# Mutating a minibinder against nuclease SbcCD subunit C

The target is nuclease SbcCD subunit C from Cyanophyceae.

Target sequence: MIFESLTLQNFGPYYGHHSLNLRPEGYRSIILIGGLNGGGKTTLVDALRLALYGHRAPIDRRRSLAYADFLAQCVNTHAAPKDSAAVELTFERVIYISGIEKLGQVRVRRTWQRGRKDTLTV

Starting binder sequence: QRRASIIGAFSSKNPELIRLARETTEAANRGDYRRAERLLARFQRVARELKERGDPDDSYDLLYSHD

The predicted pose of the binder on its target:
């Protein structure tokens, strides 16, 4: 699995629309993201896990919260009460068509409002 | 050859950690994966040491994608 992009809408500390290019120059992607300002960057890893695994995502920040309550906590504080949040991940994976190895592209998007479970689009 | 992604995120004031993160990513972008892996190992060692000191401003998380 080779990640291509991560897109956030109103997620964690990220207000509005944010897109991150994860595409590698070669065969592997090794990306370390961070800086001086707090834990906002580890939220990007939470977004990756949430996009991939949904309610099964192993996210330490969730603790014992119900999934819908966790999702509500993830909505950016500047988002209006009815605004949606979203996480979207695009990636390449190996697929087999008639015994031939090919690269398939996948887009996984999860969207939700406070107090509701997410809607998955593949 | 297996295709995998490694995505890490961190927050720290430590200049060595910041430098190692930049250099690791730059080495991988050039295709120098041997160097990138050595730098990643050093990054993880420094990050673990900072976490053991308990500075509340330090955080670190890493995701490995597998086939």

All structures, and all judgments of whether a mutation strengthens, weakens or preserves binding, are computed rather than measured.

## E37T

After E37T in the binder's second helix, predicted affinity is lower. Glu37 forms a salt bridge with target Arg28, whereas the shorter, neutral threonine makes no steady contact. The lost charge pair probably explains the drop, and the starting design remains the running best.

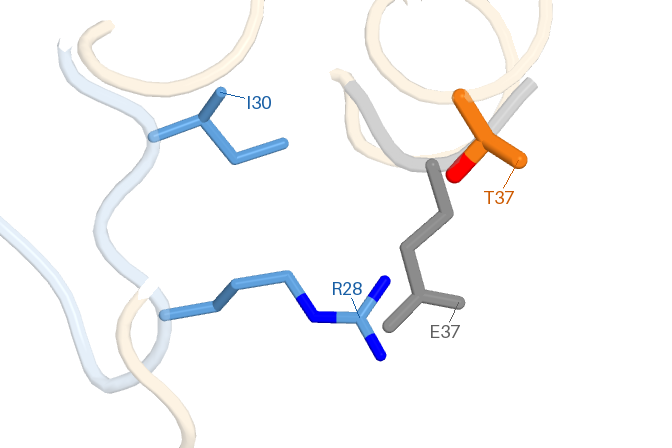
E37T near target Arg28 and Ile30, with the old side chain gray, the new one orange and target residues blue. Each close-up shows one of several predicted models, with close polar atoms joined by dashes; the text follows the consensus of the predictions, so the two can differ.

## S11E/F43W/D61E/L62P

Within the binder, S11E/F43W/D61E/L62P sharply decreases predicted affinity, leaving no reliable model of the complex. Originally, binder Ser11 touches target Gly38, Phe43 packs against Leu32, and Asp61 and Leu62 engage Arg49. Proline may disrupt the second strand, or the larger side chains may crowd the interface.

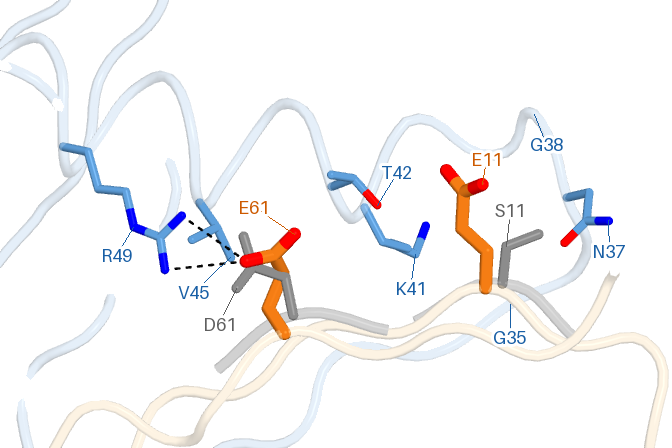
S11E and D61E with target Gly38, Thr42, Val45 and Arg49.

## S5Q/T25V

The S5Q/T25V mutant is a much stronger predicted hit and becomes the running best. In the first strand, Gln5 keeps serine's contacts with target Phe3, adds packing on Ile2 and hydrogen-bonds to the Leu22 backbone. In the first helix, Val25 trades threonine's hydrogen bond to the target Leu32 backbone for nonpolar packing on that residue. Either longer polar reach or a better hydrophobic match could account for the gain.

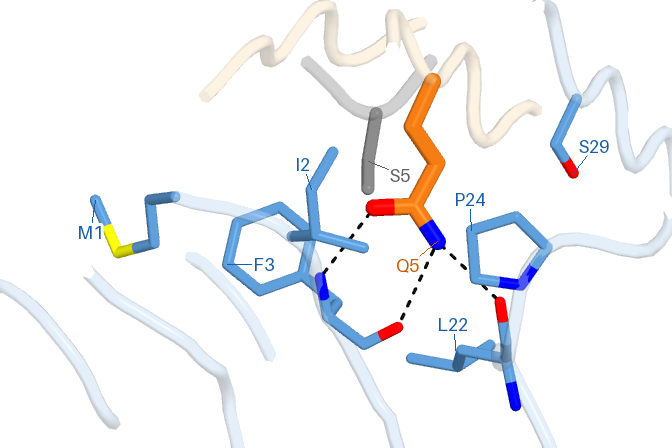
S5Q with target Ile2, Phe3 and Leu22.

## V25T/S65P

Against the running best, V25T/S65P loses on predicted affinity. Binder Thr25 hydrogen-bonds to the backbone of target Ile30 and Leu32 in place of valine's packing. Pro65 packs on target Met1 and Phe3 but loses serine's hydrogen bond to Met1, and proline generally suits strands poorly. Either mutation could be responsible.

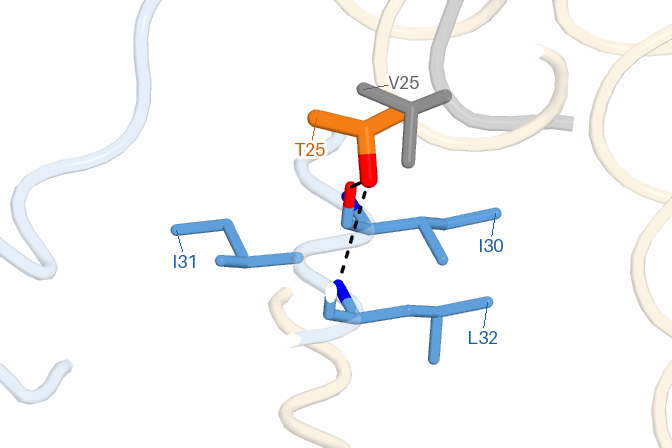
V25T with target Ile30, Ile31 and Leu32.

## G8A/A21F

Carrying G8A/A21F, the binder is predicted to fall far short of the running best, with no dependable placement on the target. Binder Gly8 pairs through its backbone with target Ile31 and Ile33, while Ala21 rests against Leu32. Both mutations add bulk where space may be scarce.

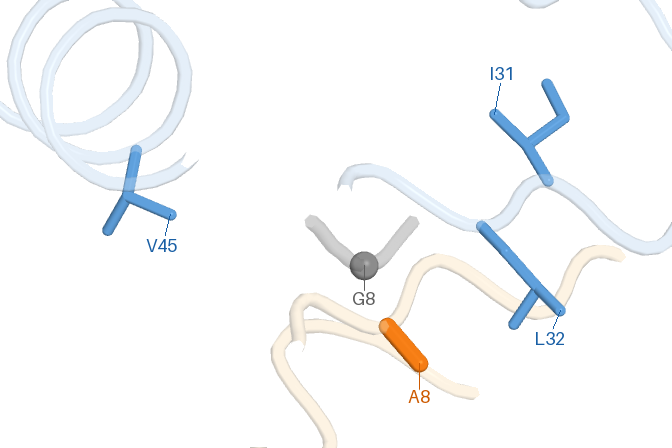
G8A with target Ile31, Leu32 and Val45.

## A36I

After A36I, predicted affinity is much lower, and the binding mode becomes uncertain. Ala36, in the binder's second helix, only grazes target Ile30. Branched isoleucine may crowd that spot or disturb the binder's own fold, so a light contact need not signal spare room.

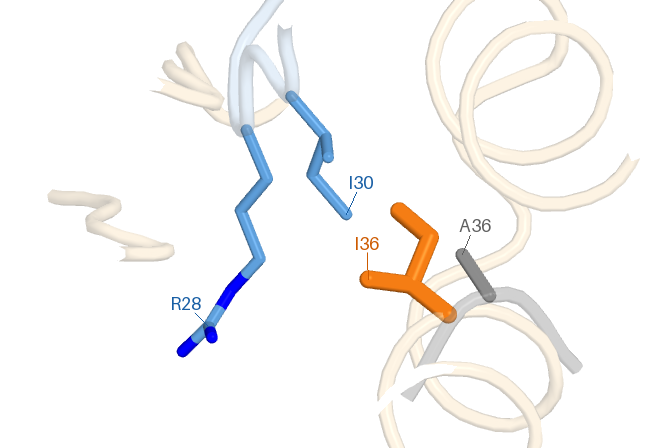
A36I laid onto the earlier design's pose, with target Arg28 and Ile30.

## V25M

Within the binder, V25M leaves predicted affinity about the same. Methionine preserves valine's packing on target Leu32 and also reaches Ile31. The site appears to accept either hydrophobic side chain, and Val25 stays.

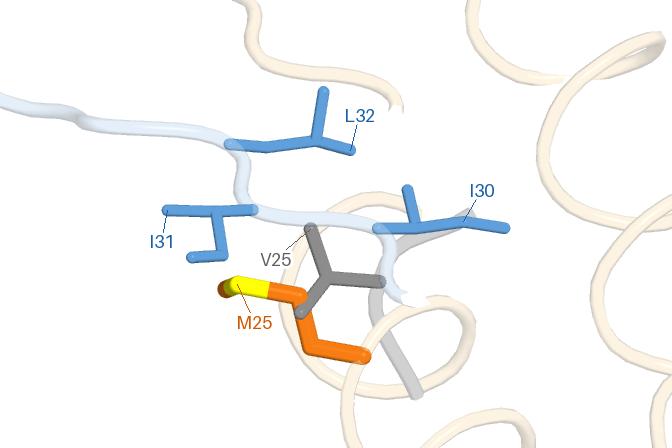
V25M with target Ile30, Ile31 and Leu32.

## I7M

The I7M mutant is a far weaker predicted hit, without a trustworthy bound structure. Ile7, in the binder's first strand, packs among target Phe3, Leu22 and Leu48. Methionine is also hydrophobic but is unbranched and flexible, which suggests that shape and strand preference matter here.

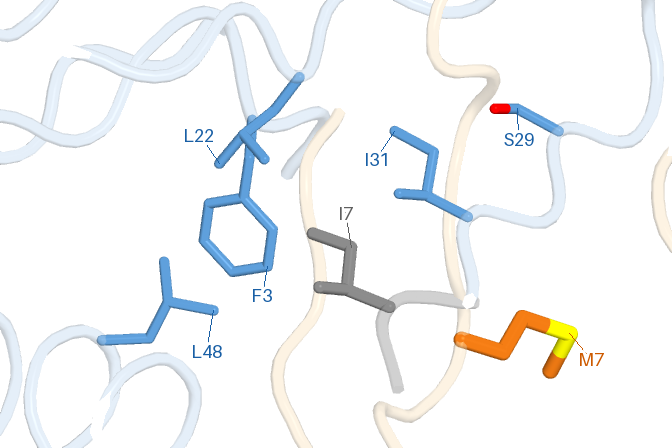
I7M laid onto the earlier design's pose, with target Phe3, Leu22 and Leu48.

## R2L/R3I/G8W/A9H

Against the running best, R2L/R3I/G8W/A9H loses heavily on predicted affinity and yields no convincing complex. Beforehand, binder Arg2 makes a backbone hydrogen bond with target Tyr27, Arg3 forms a salt bridge with Glu92, Gly8 pairs with Ile31 and Ile33, and Ala9 touches Lys41. Lost charge and added bulk in the strand are both plausible causes.

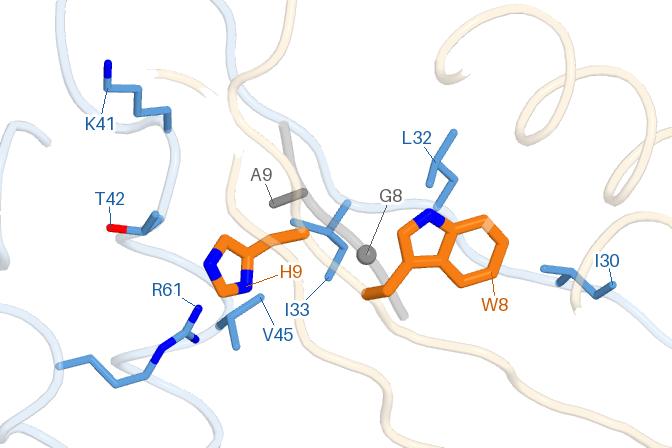
G8W and A9H with target Leu32, Ile33, Lys41 and Thr42.

## L63W

Carrying L63W, the binder roughly matches the running best in predicted binding. In the second strand, tryptophan retains leucine's packing on target Phe3, Val45 and Leu48 and extends to Arg49 and Leu52. The ring appears to fit, but wider contact brings no clear benefit, so Leu63 stays.

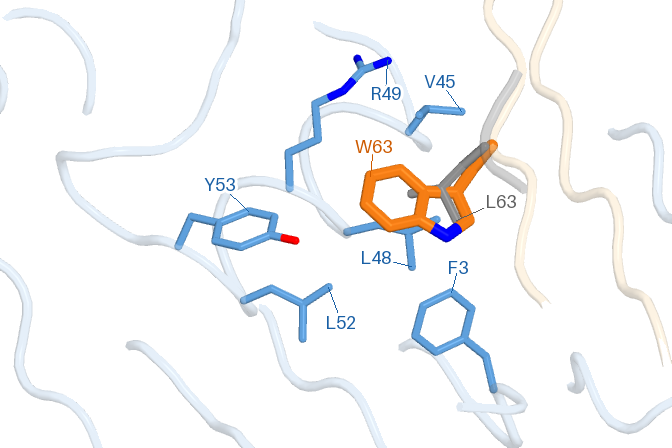
L63W with target Phe3, Val45, Leu48, Arg49 and Leu52.

## Q5W/A36M/L62N/D67G

After Q5W/A36M/L62N/D67G, predicted affinity is far lower, and no credible arrangement emerges. The mutations replace binder Gln5, which hydrogen-bonds to target Phe3 and Leu22, Ala36 beside Ile30, Leu62 at Arg49, and Asp67 against Ile2. Enlarging position 36 is a suspect given A36I, though its effect is not isolated here.

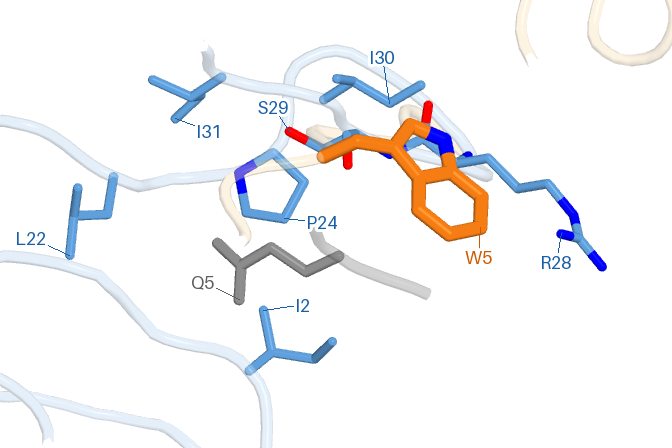
Q5W laid onto the earlier design's pose, with target Ile2, Leu22 and Pro24.

## L62Y

Within the binder, L62Y increases predicted affinity and is carried forward. Tyr62 keeps leucine's backbone hydrogen bond to target Arg49, and elsewhere binder Arg3 gains packing on target Tyr27. The contacts do not readily explain the gain, though tyrosine may stabilize the second strand.

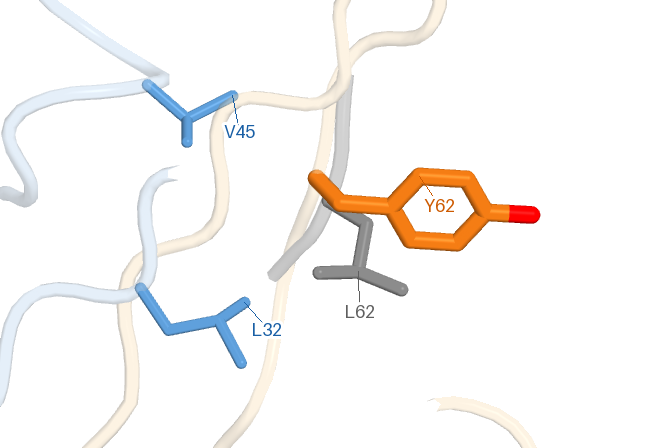
L62Y with target Leu32 and Val45.

## I7T/T24W/D61K/S65Y

The I7T/T24W/D61K/S65Y mutant is a much weaker predicted hit whose position on the target is unresolved. Threonine brings polarity to binder Ile7's hydrophobic site, and lysine puts a positive charge where Asp61 pairs with target Arg49. Large rings replace binder Thr24, against target Ile30 and Leu32, and Ser65, against Met1 and Phe3. Any of these could contribute.

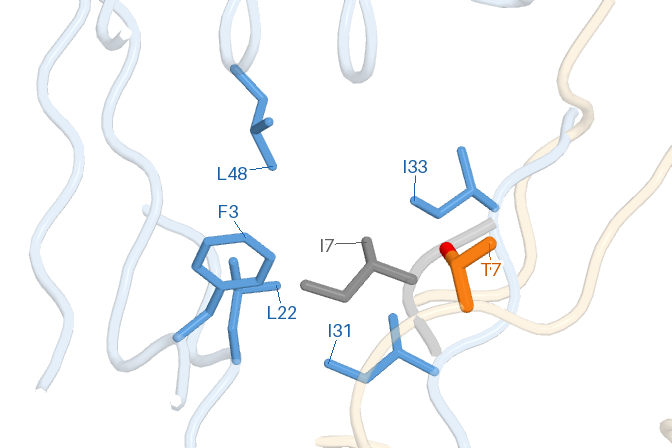
I7T with target Phe3, Leu22 and Leu48.

## A4S/A28S/L63I/S65V

Against the running best, A4S/A28S/L63I/S65V wins on predicted affinity, and all four mutations are kept. Binder Ser4 preserves backbone pairing with target Tyr27 and Ser29. Binder Ser28 still packs on target Ile30 and adds hydrogen bonds to the Arg28 and Ile30 backbone.

Binder Ile63 shifts from target Val45, Leu48 and Arg49 to Phe3, while Val65 exchanges a hydrogen bond to Met1 for packing on Met1 alongside Phe3. Both are β-branched and may favor the second strand, but the credit cannot be divided.

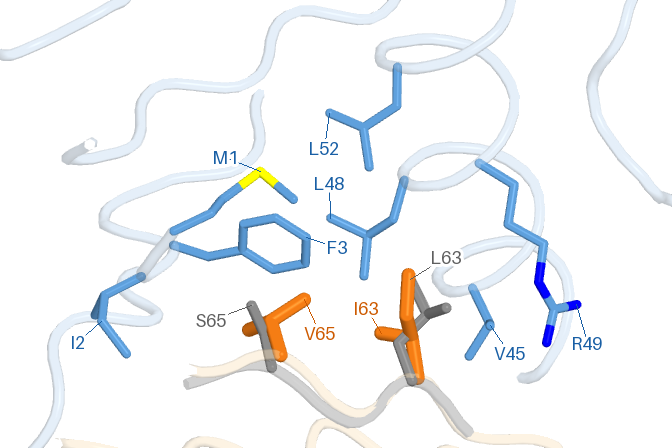
L63I and S65V with target Met1, Phe3, Val45, Leu48 and Arg49.

## A36L/V65A

Carrying A36L/V65A, the binder greatly underperforms the running best in predicted binding. Binder Leu36 packs on target Arg28 and Ile30, and Ile63 gains contacts with Val45, Leu48 and Arg49. Binder Ala65 keeps target Phe3 but loses Met1. That loss, or strain from a larger residue 36, may outweigh the new packing.

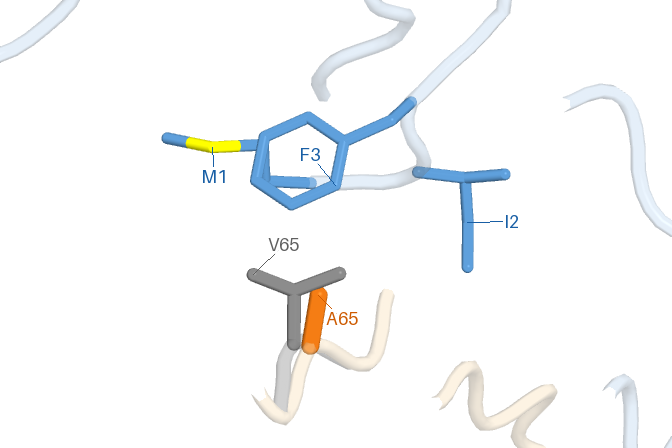
V65A with target Met1, Ile2 and Phe3.

## A21G/E37M/V65W/H66N

After A21G/E37M/V65W/H66N, predicted affinity is much lower. Binder Gly21 scarcely reaches target Leu32, Met37 forfeits the Arg28 salt bridge, and Asn66 loses histidine's backbone pairing with Met1. Trp65 still packs on target Met1 and Phe3, but binder Phe10 loses packing on Leu32 and Gly35. The damage may therefore be spread across the interface.

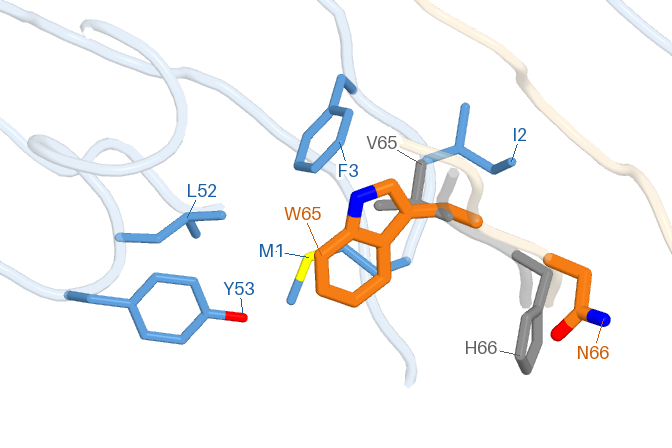
V65W and H66N with target Met1, Ile2 and Phe3.

## A9D/F10M

Within the binder, A9D/F10M greatly decreases predicted affinity, and the complex cannot be modelled with confidence. Binder Ala9 fits against target Lys41 and Thr42, while Phe10 lies along Leu32 through Gly35 and pairs with the Ile33 backbone. Aspartate may be costly to bury even near a lysine, and methionine lacks the broad aromatic face.

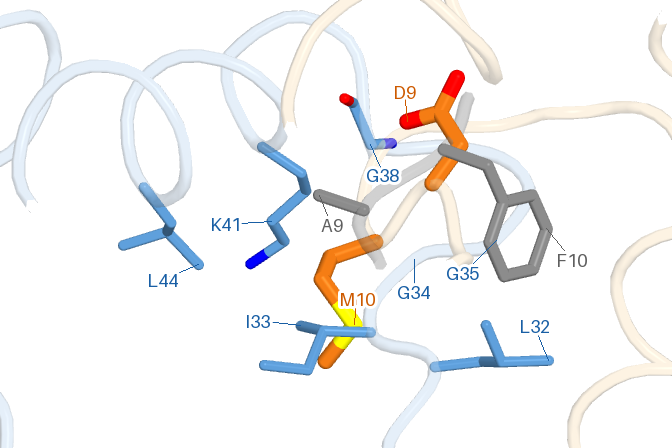
A9D and F10M laid onto the earlier design's pose, with target Leu32, Ile33, Gly34, Gly35 and Lys41.

## The final design

The best design carries A4S/S5Q/T25V/A28S/L62Y/L63I/S65V and is predicted to bind far better than the starting binder, with a confidently modelled interface.

Final binder sequence: QRRSQIIGAFSSKNPELIRLARETVEASNRGDYRRAERLLARFQRVARELKERGDPDDSYDYIYVHD

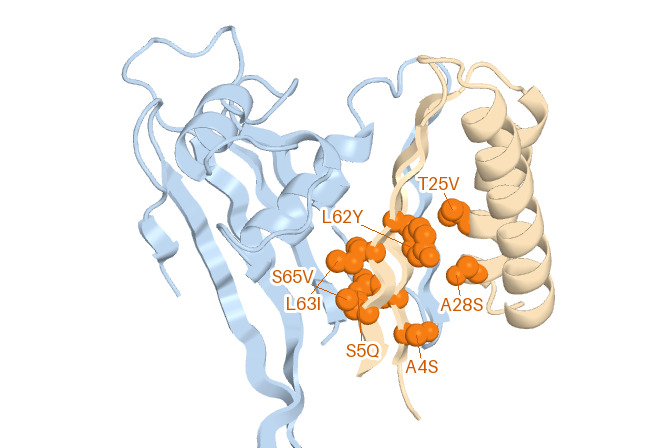
The final complex, with the target pale blue, the binder pale orange and side chains that differ from the start as orange spheres.

## What the target wants

The predictions favor a binder whose first strand pairs with the target backbone from Tyr27 to Gly35. Along this strand they favor branched, hydrophobic Ile7, small Gly8 and Ala9, and aromatic Phe10, with Gln5 reaching the target Leu22 backbone. Of these, only position 7 is tested alone.

In the helices, they favor Ala21 and valine or methionine at position 25 against target Leu32, Ser28 beside Ile30, and a small Ala36. Binder Glu37 supplies a salt bridge to target Arg28, and the final model also retains binder Arg3 with target Glu92 and binder Asp61 with target Arg49.

In the second strand, they favor Tyr62 and hydrophobic residues at positions 63 and 65 against target Phe3, with His66 pairing to Met1.

The predictions argue against enlarging position 36, replacing Ile7 or removing Glu37's charge. Less certainly, they also disfavor bulk at positions 8 and 9 and proline in the second strand. Extra contacts alone do not ensure stronger predicted binding.